An arginine at the end of an exposed strand marks this binding site, lending a positive charge to a largely nonpolar surface. The target is a bacterial protein containing a putative restriction endonuclease domain.

Target sequence: MSASALPRMTADEFIAWALAQPEGERYELVNGQIVVMAPERLAHARAKLHIARRLQDAIAAASLPCEVVIDGVAVQVDDTTVYEPDVLVRCGPPLPGETLRITDPLIVVEVLSPSSRSRDAGLKLADYFRIASLRHYLIVATETRTVIHHARDEACAILTRIIRDGALRLDPPGLWLDGIFPGEPGP

The starting design is a 63-residue minibinder: DMEEIIEELEEELMKLLDELNEKYGLNVEVEDEGDDDDDDDFMKFLKFVIEQLRDYIEYFKNR

Predicted structure:
Amino acid sequence: MSASALPRMTADEFIAWALAQPEGERYELVNGQIVVMAPERLAHARAKLHIARRLQDAIAAASLPCEVVIDGVAVQVDDTTVYEPDVLVRCGPPLPGETLRITDPLIVVEVLSPSSRSRDAGLKLADYFRIASLRHYLIVATETRTVIHHARDEACAILTRIIRDGALRLDPPGLWLDGIFPGEPGP
Amino acid sequence: DMEEIIEELEEELMKLLDELNEKYGLNVEVEDEGDDDDDDDFMKFLKFVIEQLRDYIEYFKNR
């Protein structure tokens, strides 16, 4: 007799379930199956904060009606897939503070860690771009000072640039993202 | 023979880019703005990119 087959959860069921769990645990829902997220190392937490600050500064410099959201808030892809990216930017209408899920990210940023590196990279790429609002998906590898920038162009094709130590143009919403790696190479 | 290793990695990188772009219809480019005088850092970059492209190929191959 099969000991257990995990039931396929909907996004609604997952959000309710996750809210009932002990604080401090992070979960994602992948094709109806719960995935427990590994704890993050200090270096990755620092990178997330730094990138979020650079995005926030760039948004302010360009006077864009956008907000930066750090991890801990769910991004719903569809009825059976919910992610928690490290950083996101949205430029939609204001949301109430009690909001538990985001469905309109414009930019999603994931910082690679040893525990999540390369795992399901193609799946996440495909999933994130099923979100109609998404224009940019950034994968940041601090050890090699590399950004993998997936962008949806005007023809809805995905253009991918792998950039070492460079600044990025994110259009829309029309911002320059630079200085995301601490200790920039200098003259 | 560091230079030979880098040349082999660059050849592998171009092979993977061609496969992704021609066989699977992706639009992938590599832009290196780093200092090429540091062969160790450049080698780490190449290995990382190759790993990522292989993961993408594996995903699209199984679709």

Every structure and outcome here comes from computation, and none was measured. Residues numbered above 100 belong to the target, including that arginine, R164; the rest are the binder's.

Initially, binder residues 27 to 33 run alongside the target strand, making backbone hydrogen bonds with T160, I162 and R164. The binder's second helix lays F45, F48, V49, Q52, Y56 and Y59 across the target's sheet and a neighboring helix. Each trial modifies the current lead, meaning the best design so far.

## Trial 1: F45Y and Y59M

Q: What happens when the binder's second helix takes F45Y and Y59M?

A: The variant comes out behind the starting design in the prediction. Y45 keeps T146 and R164 but leaves I162, while M59 no longer reaches A126. Reduced nonpolar contact may be the cost, though neither substitution is isolated.

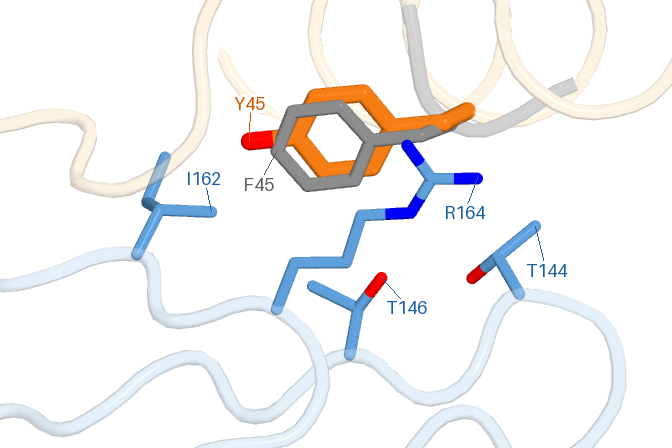
F45Y beside T146, I162 and R164, with the old side chain gray, the new one orange and target residues blue. Each close-up shows one of several predicted models, with close polar atoms joined by dashes; the text counts only contacts that most of the models share.

## Trial 2: E33R and D41A

Q: How does the binder respond to replacing two acids through E33R and D41A?

A: Computed binding goes up, and both substitutions enter the current lead. In the loop, R33 keeps the backbone bond to R164 and trades contact with G166 for I163, D165 and a hydrogen bond to the A167 backbone. Helix position 41 only grazes R164 either way, so arginine's reach is a plausible but unproven explanation. E29 also gains a salt bridge to R161.

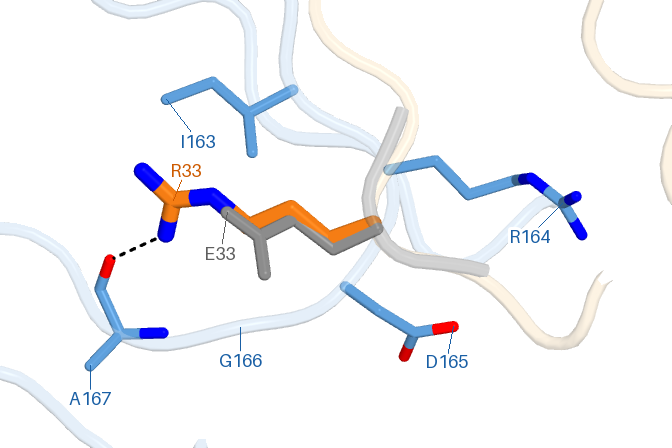
E33R with target residues I163 through A167.

## Trial 3: E31I and F42K

Q: What follows from E31I in the strand and F42K in the helix?

A: The pair is predicted to stabilize the complex, and both are carried forward. I31 retains the backbone bonds to I162 and R164 and adds side-chain contact with R161 and I163. Isoleucine suits strands and nonpolar neighbors, which may outweigh placing the positive K42 near R164.

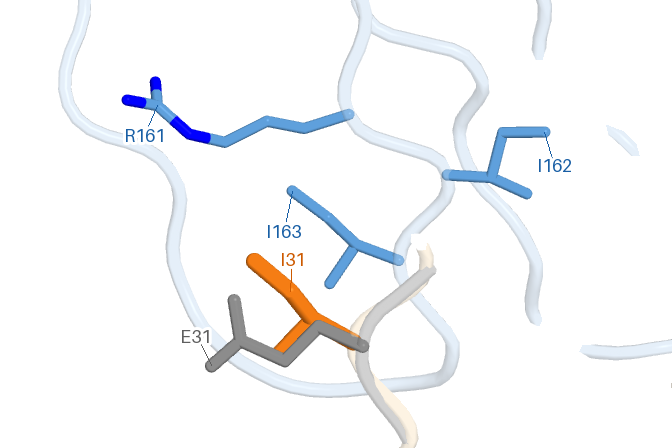
E31I beside target residues R161, I162 and I163.

## Trial 4: F48V and E51F

Q: What if F48V and E51F move a phenylalanine along the helix?

A: The move is predicted to be harmful, so the current lead stays. F48 touches L112, A141, T144, T146 and I148, whereas valine reaches only T144. F51 finds a new partner in R117, apparently too little to compensate for the vacated patch.

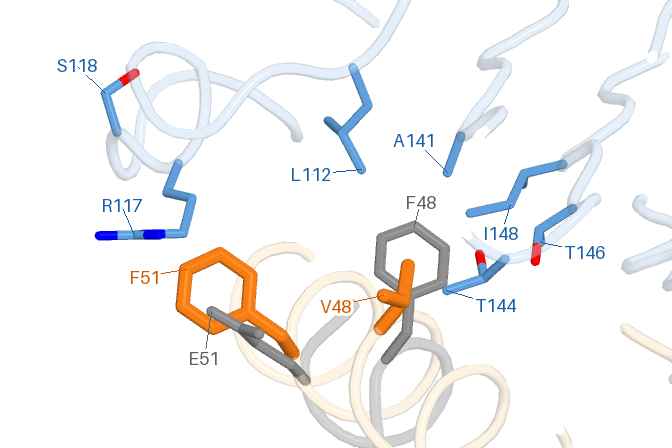
F48V and E51F among target residues including L112, R117, T144 and I148.

## Trial 5: E29D and D55S

Q: How do the shorter side chains of E29D and D55S fare?

A: They are predicted to be harmless, with about the same binding, and are not adopted. D29 loses the salt bridge to R161 but still rests against it and keeps the strand's backbone bonds. Helix position 55 remains peripheral. That particular bridge therefore seems dispensable here.

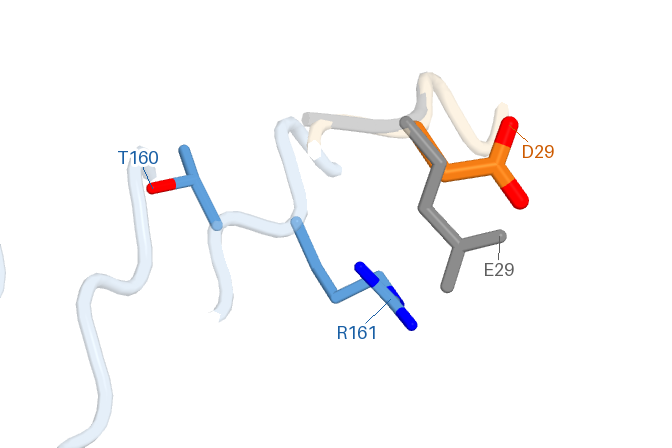
E29D next to target residues T160 and R161.

## Trial 6: E29Q and Q52N

Q: What is the effect of E29Q together with Q52N?

A: Computed binding goes down relative to the current lead. The neutral Q29 keeps its strand pairing but leaves R161 for L159. In the helix, N52 still meets I148, while Y56 loses A121 and G122. Either the missing charge or a shifted helix could be responsible.

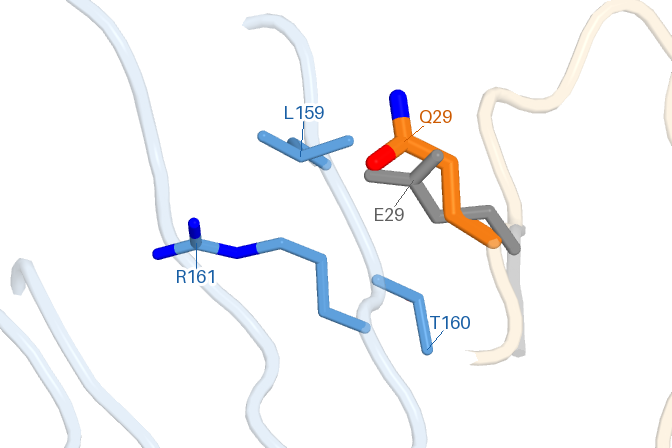
E29Q with target residues L159, T160 and R161.

## Trial 7: V28P and Y59V

Q: Where do V28P and Y59V leave the design?

A: It is less likely to bind, by the model, and is set aside. P28 loses I162, and its neighbor N27 loses the backbone bond to T160. V59 preserves the helix contacts with G122 and L123. Proline fits strands poorly, so disturbed pairing is a reasonable inference.

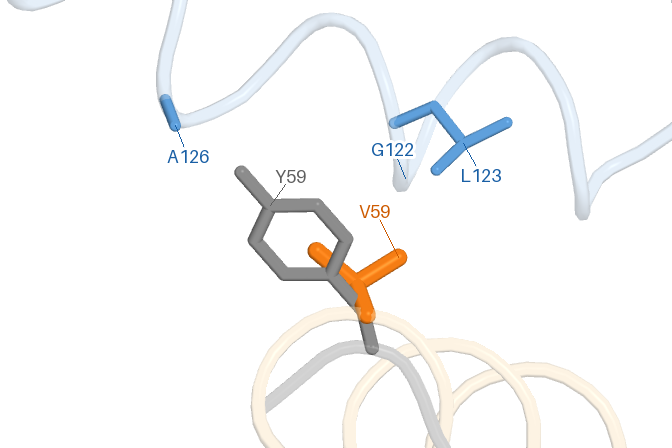
Y59V near target residues G122, L123 and A126.

## Trial 8: V49R and Y56V

Q: What do V49R and Y56V do on the helix's binding face?

A: They are predicted to destabilize the complex severely. In the current lead, V49 touches I162, and Y56 lies against A121, G122, L125 and H150, hydrogen bonding to the histidine. The variant cannot be placed reliably, so its contacts are unknown. Burying a charge and removing the ring are both possible causes.

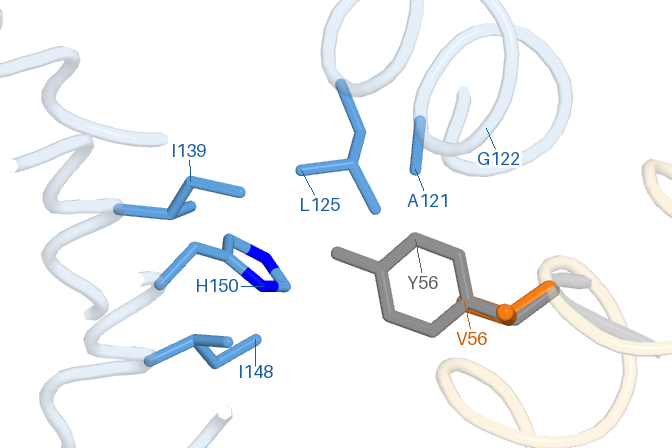
Y56V, with the variant overlaid on the earlier design's pose, near target residues A121, G122, L125 and H150.

## Trial 9: D32E and F60Y

Q: How does a variant with D32E and F60Y compare?

A: It comes out far behind the current lead in the prediction. D32, in the strand, sits against R164 and forms a salt bridge; the longer E32 scarcely meets it. Helix position 60 goes from no stable contact to brushing L125. This suggests that the acid's geometry matters as well as its charge.

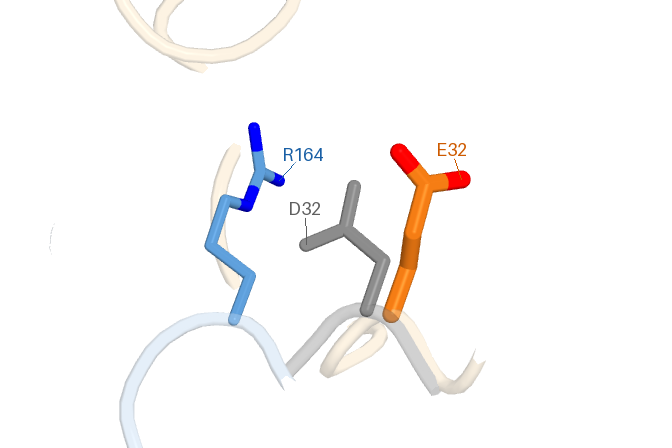
D32E beside target residue R164.

## Trial 10: E29M and K42E

Q: What comes of redistributing charge with E29M and K42E?

A: The combination is predicted to be harmful and is dropped. E42 removes the like-charge pairing with R164 but forms no salt bridge. M29 keeps its backbone bonds yet loses R161, and V30 loses I162. These strand losses may exceed any electrostatic relief.

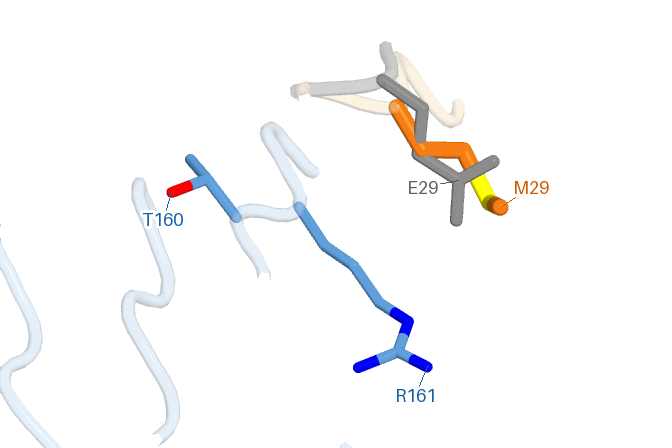
E29M alongside target residues T160 and R161.

## Trial 11: R33I and Q52V

Q: What happens with the branched side chains of R33I and Q52V?

A: Computed binding falls below that of the current lead. I33 holds the backbone bond to R164 but gives up D165 and A167, perhaps for lack of a long, polar side chain. V52 still touches I148, although farther along the helix Y56 loses A121 and Y59 loses G122.

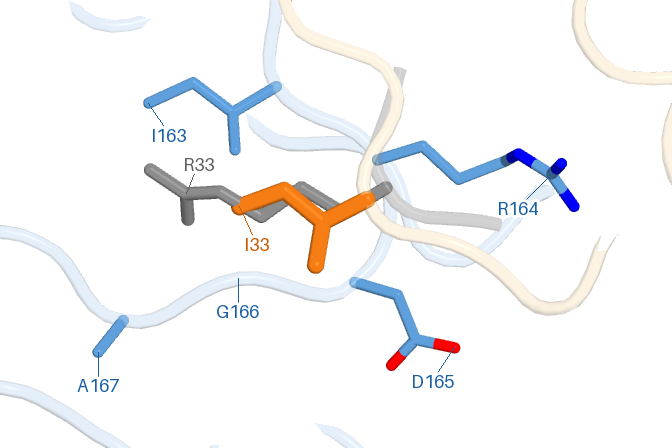
R33I with target residues I163 through A167.

## Trial 12: V28A and F45L

Q: How does the design fare with the smaller V28A and F45L?

A: By the model, it is far less likely to bind than the current lead. In the strand, A28 retains T160 but loses I162. L45 touches T146 and R164, as phenylalanine does. Thinner packing may contribute, but the contacts do not fully explain so large a drop.

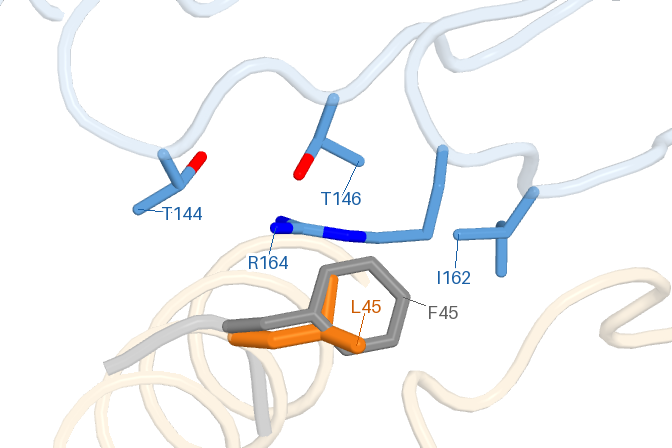
F45L near target residues T144, T146, I162 and R164.

## Trial 13: I31M and R33D

Q: What do I31M and R33D bring to the strand and loop?

A: Together they are predicted to destabilize the complex, and neither is kept. M31 has the same partners as isoleucine. D33 touches G166 but loses D165 and the bond to A167. An acid may be unwelcome so near the target's D165.

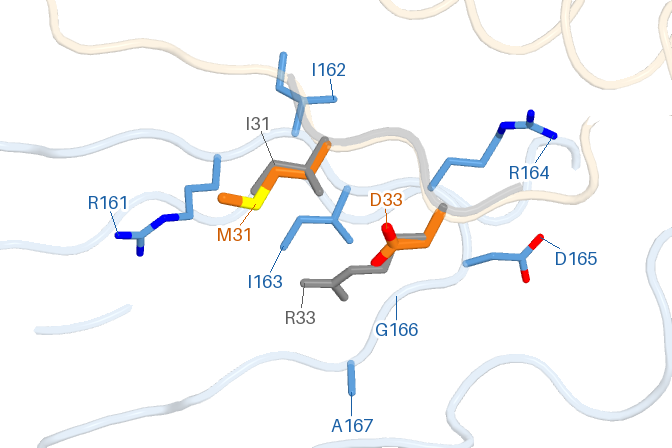
I31M and R33D along target residues R161 through A167.

## Trial 14: R33W and F48A

Q: What results when R33W accompanies F48A?

A: Computed binding drops sharply, and the current lead stands. W33 lies against D165 and G166 without bonding to A167. A48 has no lasting contact with the patch that phenylalanine covers. As with F48V, the result suggests a need for bulk there, though both trials include another substitution.

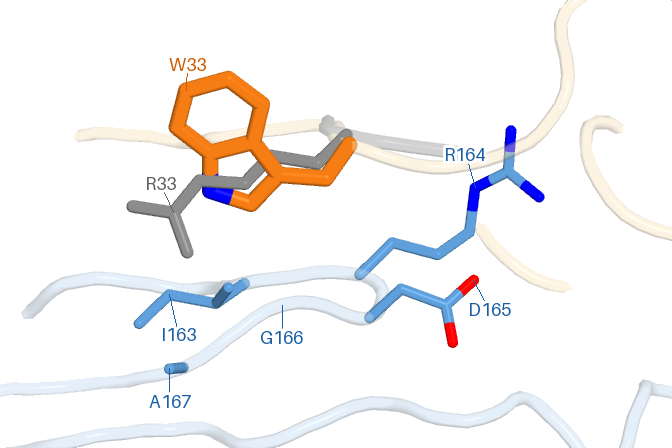
R33W beside target residues I163 through A167.

## Trial 15: N27D and R33Y

Q: How do N27D and R33Y behave at either end of the strand?

A: The variant comes out about level in the prediction, leaving the current lead in place. D27 adds a salt bridge and a hydrogen bond with R161. Y33 covers I163, D165 and G166 but lacks the A167 bond, and V28 loses I162. Gains and losses may cancel.

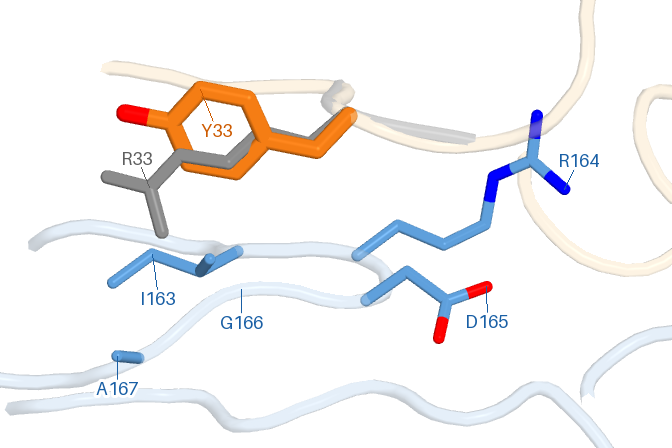
R33Y with target residues I163 through A167.

## Trial 16: R33Y and F45H

Q: What if R33Y is paired with F45H instead?

A: This version falls behind the current lead in the prediction. Y33 makes the same contacts as in the previous trial, while H45 keeps T146 and R164 and adds a hydrogen bond to T146. Position 45 may prefer a nonpolar ring, or N27D may have masked a cost of R33Y.

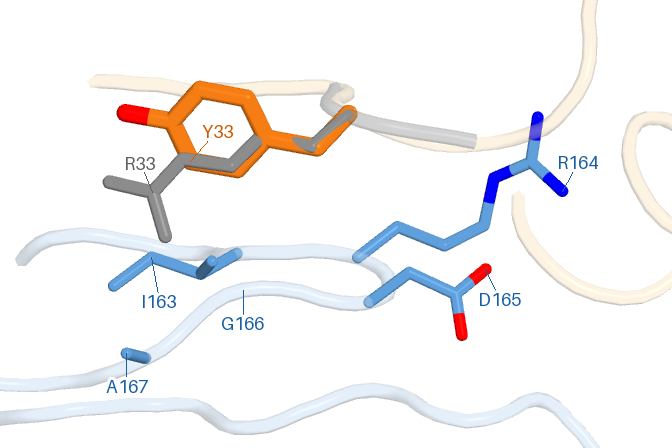
R33Y in this variant, beside target residues I163 through A167.

## Trial 17: E29H and D32N

Q: What is the result of replacing the strand's acids through E29H and D32N?

A: The change is predicted to be harmful and is not retained. H29 keeps its backbone bonds but loses R161, and N32 only skims R164. Both salt bridges disappear, which probably leaves the strand less well matched to the target's arginines.

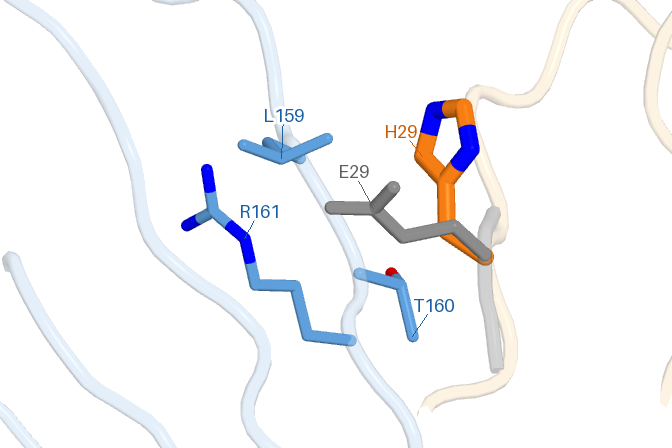
E29H near target residues L159, T160 and R161.

## The resulting design

The best design overall carries E31I, E33R, D41A and F42K. It comes out far ahead of the start in the prediction, with a confidently modelled interface.

Final sequence: DMEEIIEELEEELMKLLDELNEKYGLNVEVIDRGDDDDDDAKMKFLKFVIEQLRDYIEYFKNR

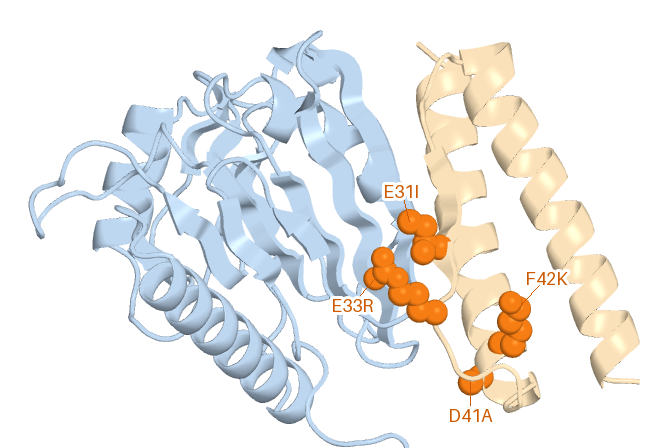
The whole final complex, with the target pale blue, the binder pale orange and side chains that differ from the start as orange spheres.

## What this target wants

Because substitutions come in pairs, preferences at single positions are inferences. The predictions favor a binder strand whose backbone pairs with the target's T160, I162 and R164. Nonpolar V28 and V30 cover I162, and I31 lies against R161 and I163. The target's arginines appear to want acids: glutamate or aspartate at 29 for R161, and specifically aspartate at 32 for R164. At 33, arginine reaches the target loop, and tyrosine is tolerated alongside N27D.

On the helix, the predictions favor phenylalanine at 45 and 48, a small nonpolar residue at 49, glutamine at 52, and tyrosine at 56 and 59. F48 fills the patch between L112 and I148, and Y56 bonds to H150. They disfavor shrinking those aromatics, placing arginine at 49, putting proline or alanine at 28, neutralizing the strand's acids, lengthening D32, or having an acid at 33.